Scientist: The target is bacterial small ribosomal subunit protein uS10: MATKPTTKKTTKKDEVQASKVRIVVRSFDYTIIDEAAKAIVETAERNGSMVSGPVPMPTKIKKFTVNRSFFVNKDARDQYEMRTHKRLIDIKEPTPKTIESLQNLHLPGGVEVEIKMI

The starting design is a 63-residue minibinder: ESEFIRRARRIIGKALEAGSLEAFRKAQQETEDMAEEDPDVTEEDIEIVLDLYVDTYSELKNQ

Where do they meet?

Colleague: Binder helices 2 and 3 face the target's loop from Ser52 to Thr59 and strands bearing Lys20, Arg22, Lys60, Lys86, Leu88, Asp90 and Lys116. All structures and outcomes here are computed, with no experimental check.

Scientist: Binder Asp51, on helix 3, forms salt bridges with target Lys20 and Arg22 but lies near Asp90. Could Asp51Thr tighten the hold?

Colleague: No, the predicted hold stays similar. Threonine hydrogen-bonds to Arg22, and relief from Asp90's repulsion may offset the lost bridges.

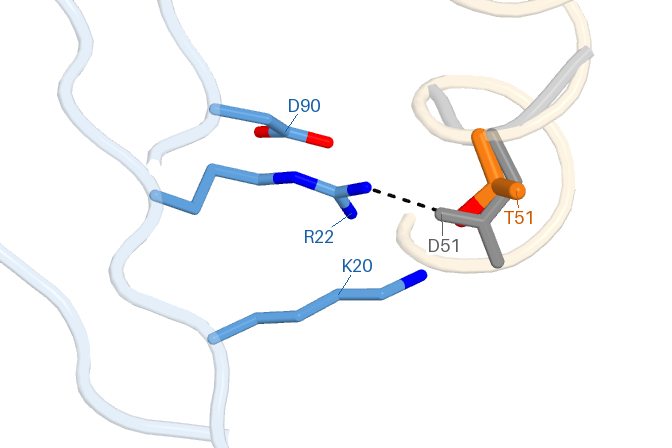
Asp51Thr by target Lys20, Arg22 and Asp90, with the old side chain gray, the new orange and target residues blue. These views use one predicted model apiece and draw its polar contacts as dashes; only those that persist from model to model count as bonds in the text.

Scientist: Neighbouring Leu50 packs against target Arg22, Met57 and Leu88. Does Leu50Glu undermine the running best?

Colleague: No, it is predicted to keep pace. Glutamate trades Met57 for bridges to Arg22 and Lys116, while binder Glu32 and Glu47 each lose a bridge, apparently an even exchange. The starting design stays.

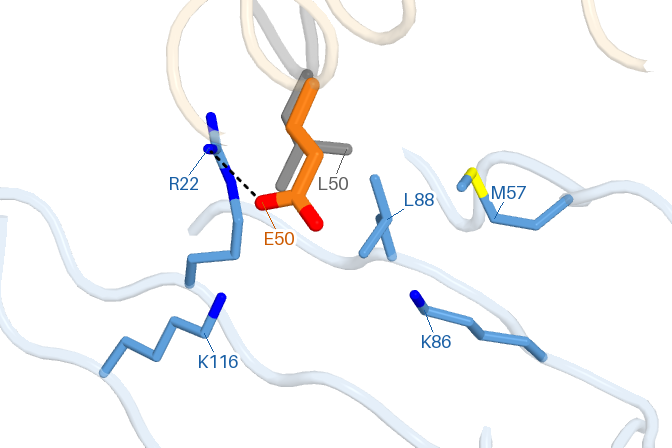
Leu50Glu by target Arg22, Met57 and Lys116.

Scientist: Binder Glu36 pairs with target Lys60, and Tyr57 rests on target Val55 and Pro56. How would you categorise Glu36Arg+Tyr57Phe?

Colleague: Strongly affinity-reducing in the model, with no reliable placement. Arginine may repel Lys60, though the missing tyrosine hydroxyl could also matter.

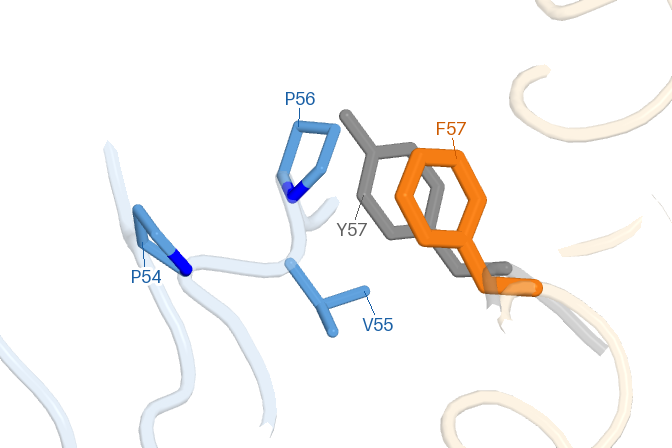
Tyr57Phe overlaid on the earlier pose, by target Val55 and Pro56.

Scientist: Binder Gln28 hydrogen-bonds to target Pro56's backbone and touches Pro58; Glu47 engages target Arg22 and Lys116. What label fits Gln28Phe+Glu47Ile?

Colleague: Highly detrimental, by prediction, and the docking becomes uncertain. Both side chains lose their polar groups, so either could be responsible.

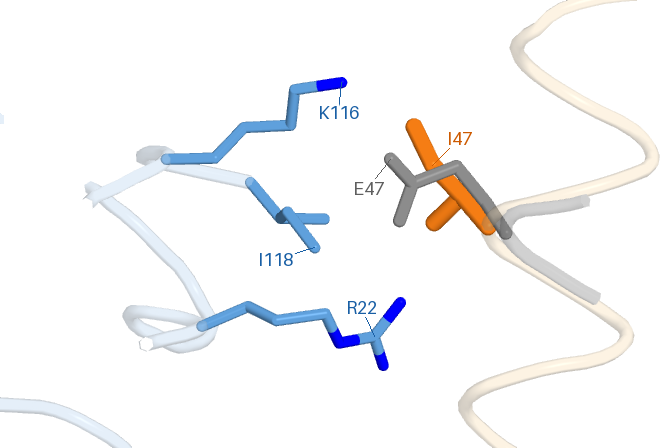
Glu47Ile by target Arg22 and Lys116.

Scientist: Binder Gln29 grazes target Pro58 and Thr59, and Asp51 bridges Lys20 and Arg22. Is Gln29Thr+Asp51Val a stronger binder or a weaker one?

Colleague: Much weaker, as modelled, with no dependable pose. Valine lacks threonine's hydroxyl for Arg22, but Gln29Thr may contribute too.

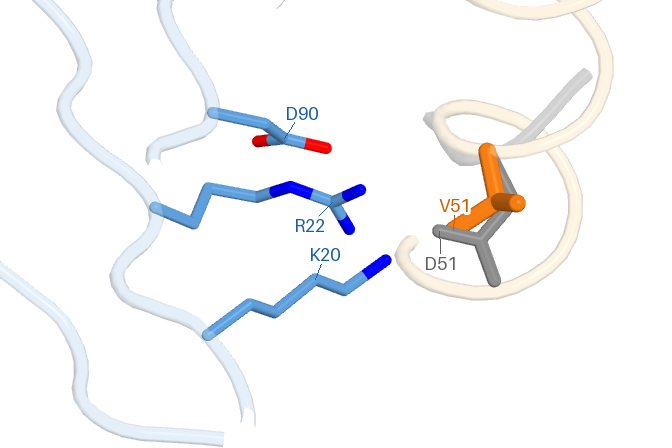
Asp51Val overlaid on the earlier pose, by target Lys20, Arg22 and Asp90.

Scientist: Back to Leu50, against target Arg22, Met57 and Leu88. Could Leu50Ile tighten the hold?

Colleague: No, the predicted hold is far looser, without a convincing pose. Since glutamate is tolerated, shape is the likelier problem: isoleucine branches close to the backbone and may fit this helix poorly.

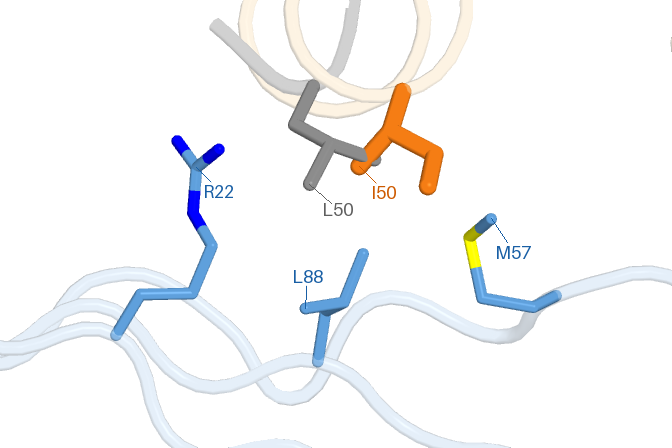
Leu50Ile by target Arg22, Met57 and Leu88.

Scientist: Gln28, on helix 2, meets target Pro56 and Pro58. Does Gln28Met undermine the running best?

Colleague: No, it builds on it in the predictions and becomes the running best. Methionine gives up the hydrogen bond and packs against target Met57 and Pro58, while binder Gln29 gains Pro58 and Tyr53 gains Leu88. A flexible, nonpolar chain probably suits this greasy loop.

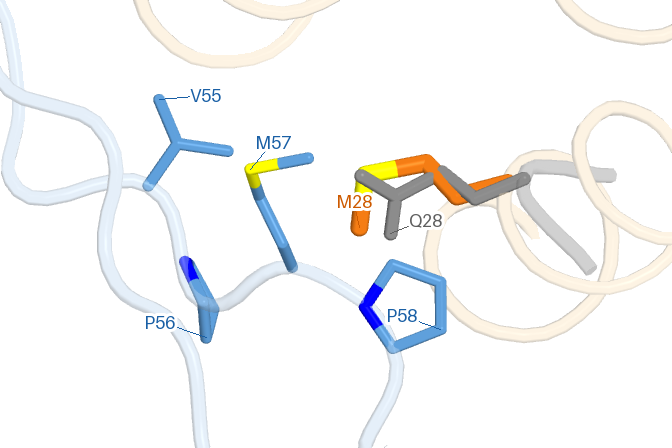
Gln28Met by target Pro56, Met57 and Pro58.

Scientist: Binder Phe24 touches target Val55, and Tyr53 covers Met57 and Leu88. Which category for Phe24Tyr+Tyr53Asn?

Colleague: Sharply affinity-reducing, by computation, with no trustworthy placement. Small, polar asparagine may leave that patch uncovered, though the added hydroxyl at 24 is also suspect.

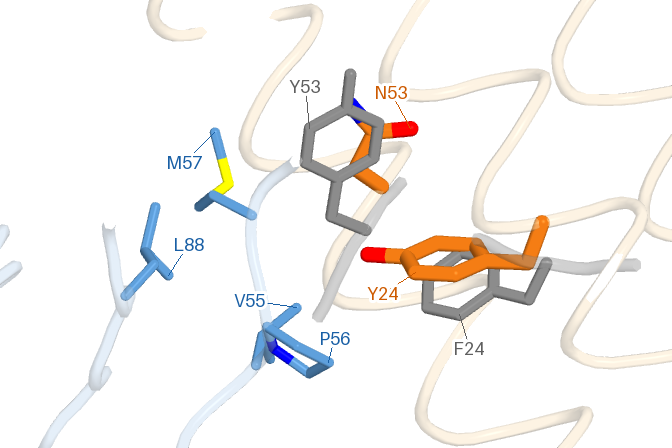
Phe24Tyr+Tyr53Asn by target Val55, Met57 and Leu88.

Scientist: With Phe24 on target Val55 and Leu50 on Arg22, Met57 and Leu88, how would you label Phe24Leu+Leu50Tyr?

Colleague: Detrimental, the model says. Tyrosine keeps those partners, but Leu24 makes no lasting contact, and binder Tyr53 and Val54 leave Leu88. The packing seems disturbed.

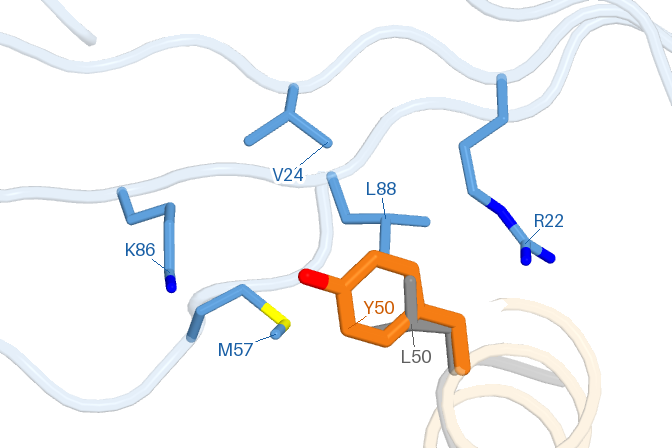
Leu50Tyr by target Arg22, Met57 and Leu88.

Scientist: Glu36, on helix 2, bridges target Lys60. Is Glu36Leu stronger or weaker?

Colleague: Far weaker, by prediction. Leucine finds no stable partner, suggesting that this charge pair is an important anchor.

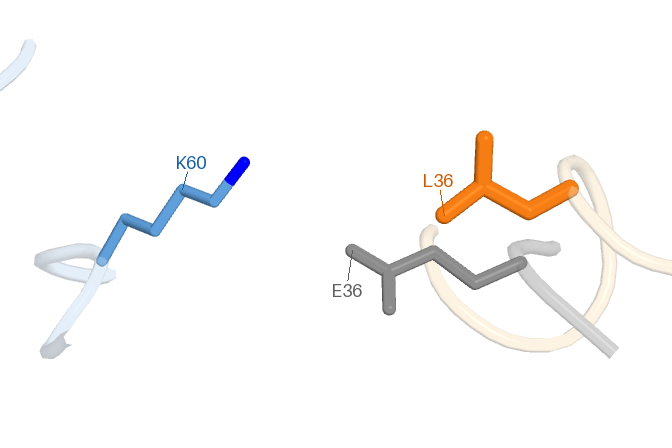
Glu36Leu by target Lys60.

Scientist: Could Phe24Leu alone, replacing the ring on target Val55, tighten the hold?

Colleague: No, the computed hold is much looser. Leucine loses Val55, binder Tyr53 swaps Leu88 for Val55 and Pro56, and Met28 loses Met57. The ring may keep other interface side chains in position.

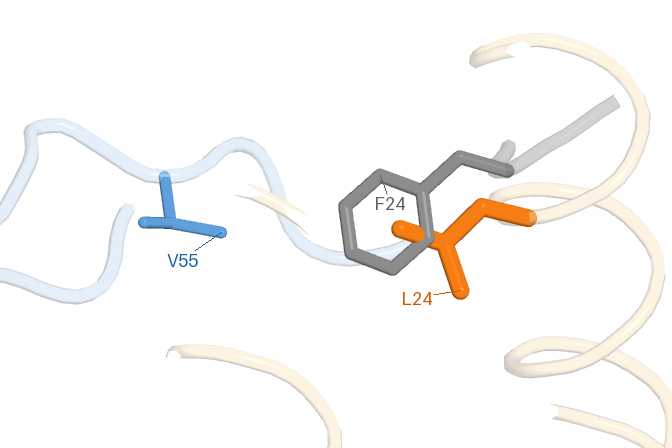
Phe24Leu by target Val55.

Scientist: Binder Glu47 bridges target Lys116, and Ser58 just brushes target Ser52. Does Glu47Lys+Ser58Leu undermine the running best?

Colleague: Yes, severely in the model, leaving the pose unresolved. Lysine facing Arg22 and Lys116 is plausibly repelled, although Ser58Leu's share is unknown.

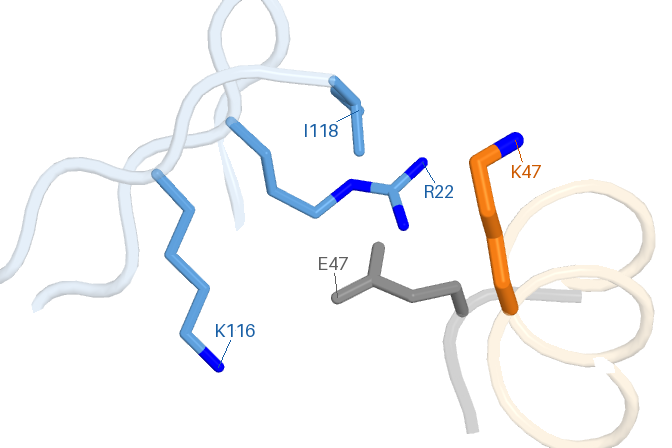
Glu47Lys by target Arg22 and Lys116.

Scientist: Phe24 meets target Val55, while binder Glu32 touches Pro58 and bridges Lys86. Which category for Phe24Ser+Glu32Val?

Colleague: Strongly affinity-reducing, as predicted. Ser24 has no steady partner, Val32 touches target Pro58 and Ile61, and the binder shifts, with Met28 and Tyr53 leaving Met57. Losing either ring or charge could be the cause.

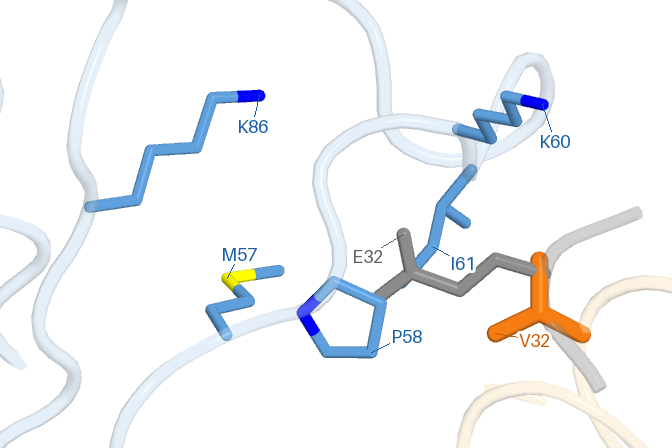
Glu32Val by target Pro58, Ile61 and Lys86.

Scientist: Gln29 now packs against target Pro58, and Asp51 still bridges Lys20 and Arg22. Your label for Gln29Asp+Asp51Asn?

Colleague: Very detrimental, computationally. Asp29 keeps Pro58, and Asn51 hydrogen-bonds to both basic residues. Threonine also sheds the charge at 51 and is tolerated, so these contacts don't explain the drop.

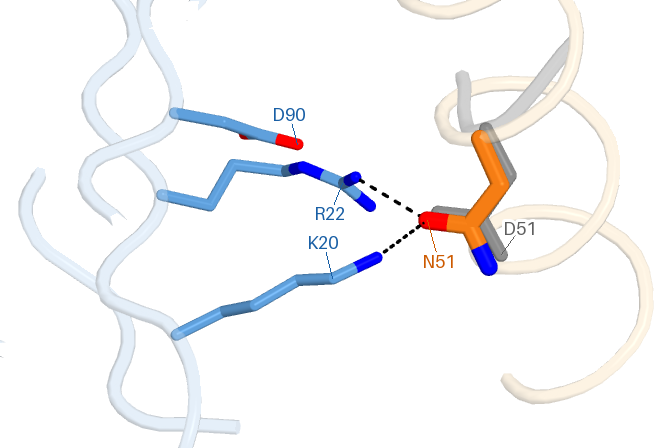
Asp51Asn by target Lys20, Arg22 and Asp90.

Scientist: With Met28 in place, Leu50 still touches target Arg22, Met57 and Leu88. Is Leu50Glu stronger or weaker here?

Colleague: Neither; predicted binding is equivalent, so it isn't kept. The new bridges to Arg22 and Lys116 may just balance binder Glu32 losing Lys86 and Phe24 losing Val55.

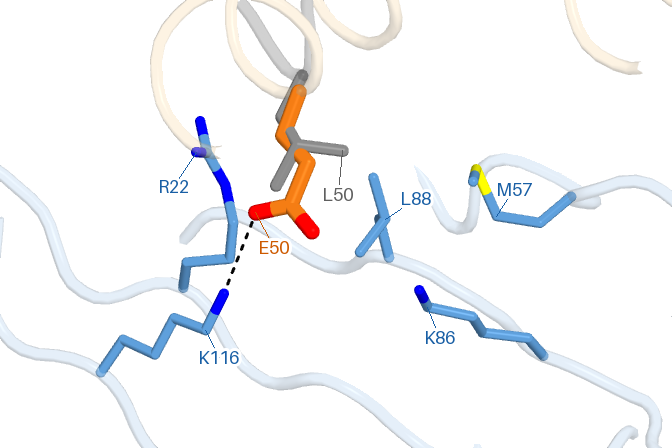
Leu50Glu by target Arg22, Lys86 and Lys116.

Scientist: Gln29 and Glu32 both touch target Pro58, and Glu32 bridges Lys86. Could Gln29Tyr+Glu32Phe tighten the hold?

Colleague: No, it is expected to loosen greatly. Both rings touch Pro58, but the bridge disappears and binder Tyr53 leaves Met57 and Leu88. Their combined bulk may disrupt the fit.

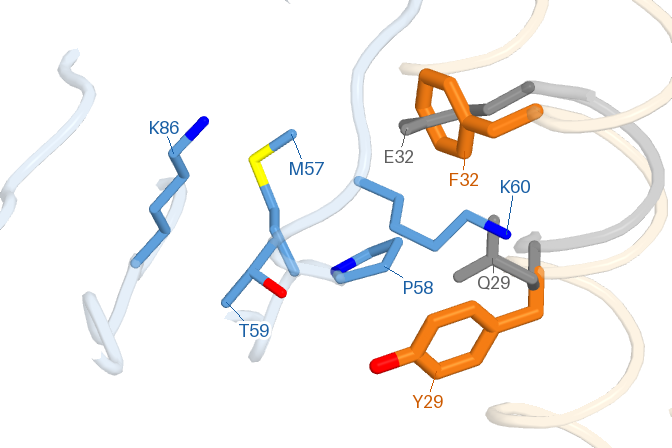
Gln29Tyr+Glu32Phe by target Pro58 and Lys86.

Scientist: Leu50 contacts target Arg22, Met57 and Leu88; Asp51 bridges Lys20 and Arg22 near Asp90. Does Leu50Glu+Asp51Thr undermine the running best?

Colleague: No, it is predicted to build on it, and becomes the running best. Glu50 bridges Arg22, Lys86 and Lys116, Thr51 hydrogen-bonds to Arg22, and binder Glu32 moves from Lys86 and Pro58 to Met57. Each mutation looks neutral alone; together they move a negative charge away from Asp90 and into a basic cluster, which probably explains the gain.

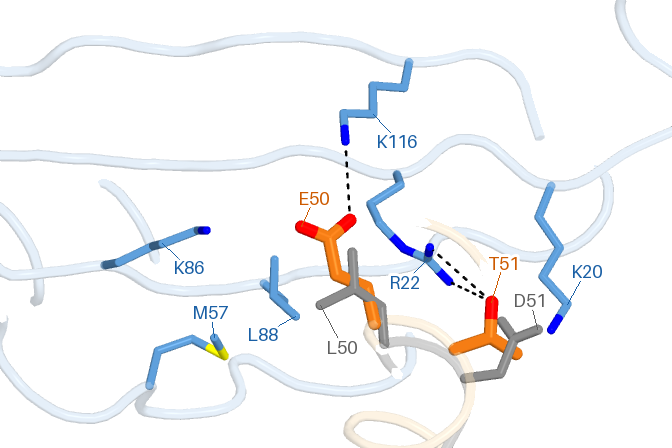
Leu50Glu+Asp51Thr by target Arg22, Lys86 and Lys116.

Scientist: Phe24 now only skims target Val55. Which category for Phe24Leu here?

Colleague: Affinity-reducing, in the model. Leucine makes no steady contact, binder Met28 loses Val55, and Glu32 loses Met57. Again the ring seems to support its neighbours.

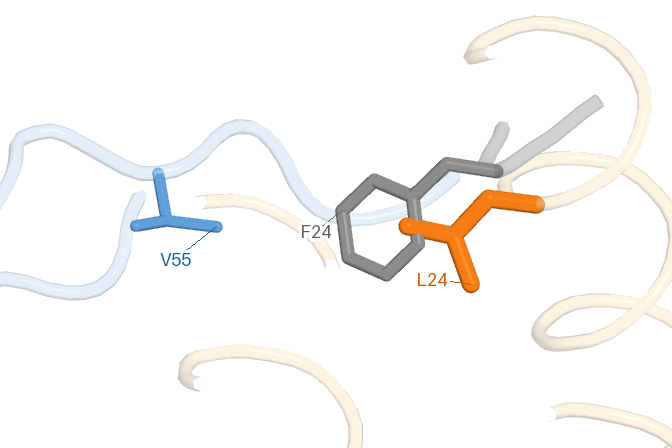
Phe24Leu by target Val55.

Scientist: Which design is best overall?

Colleague: The one carrying Gln28Met+Leu50Glu+Asp51Thr, predicted to outperform the start, with a confidently modelled interface: ESEFIRRARRIIGKALEAGSLEAFRKAMQETEDMAEEDPDVTEEDIEIVETLYVDTYSELKNQ

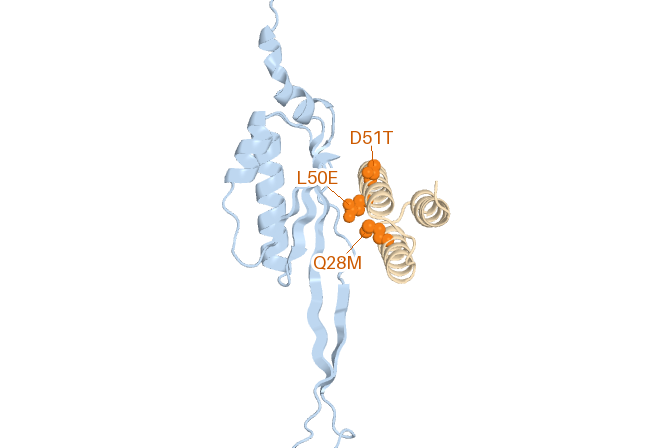
The final complex, with target pale blue, binder pale orange and mutated side chains as orange spheres.

Scientist: So what does this target want?

Colleague: The predictions favor nonpolar packing beside well-placed acids. Binder Met28, Tyr53, Val54 and Tyr57 cover the target's Val55 to Pro58 stretch and Leu88, with Phe24 apparently supporting them. Binder Glu36 pairs with target Lys60, and Glu50 with Arg22, Lys86 and Lys116, helped by a neutral, hydrogen-bonding Thr51.

They disfavor leucine at binder position 24 or 36, and isoleucine at 50. More tentatively, since the evidence comes from paired mutations, they argue against positive charge at 36 or 47, shrinking Tyr53, and rings at both 29 and 32.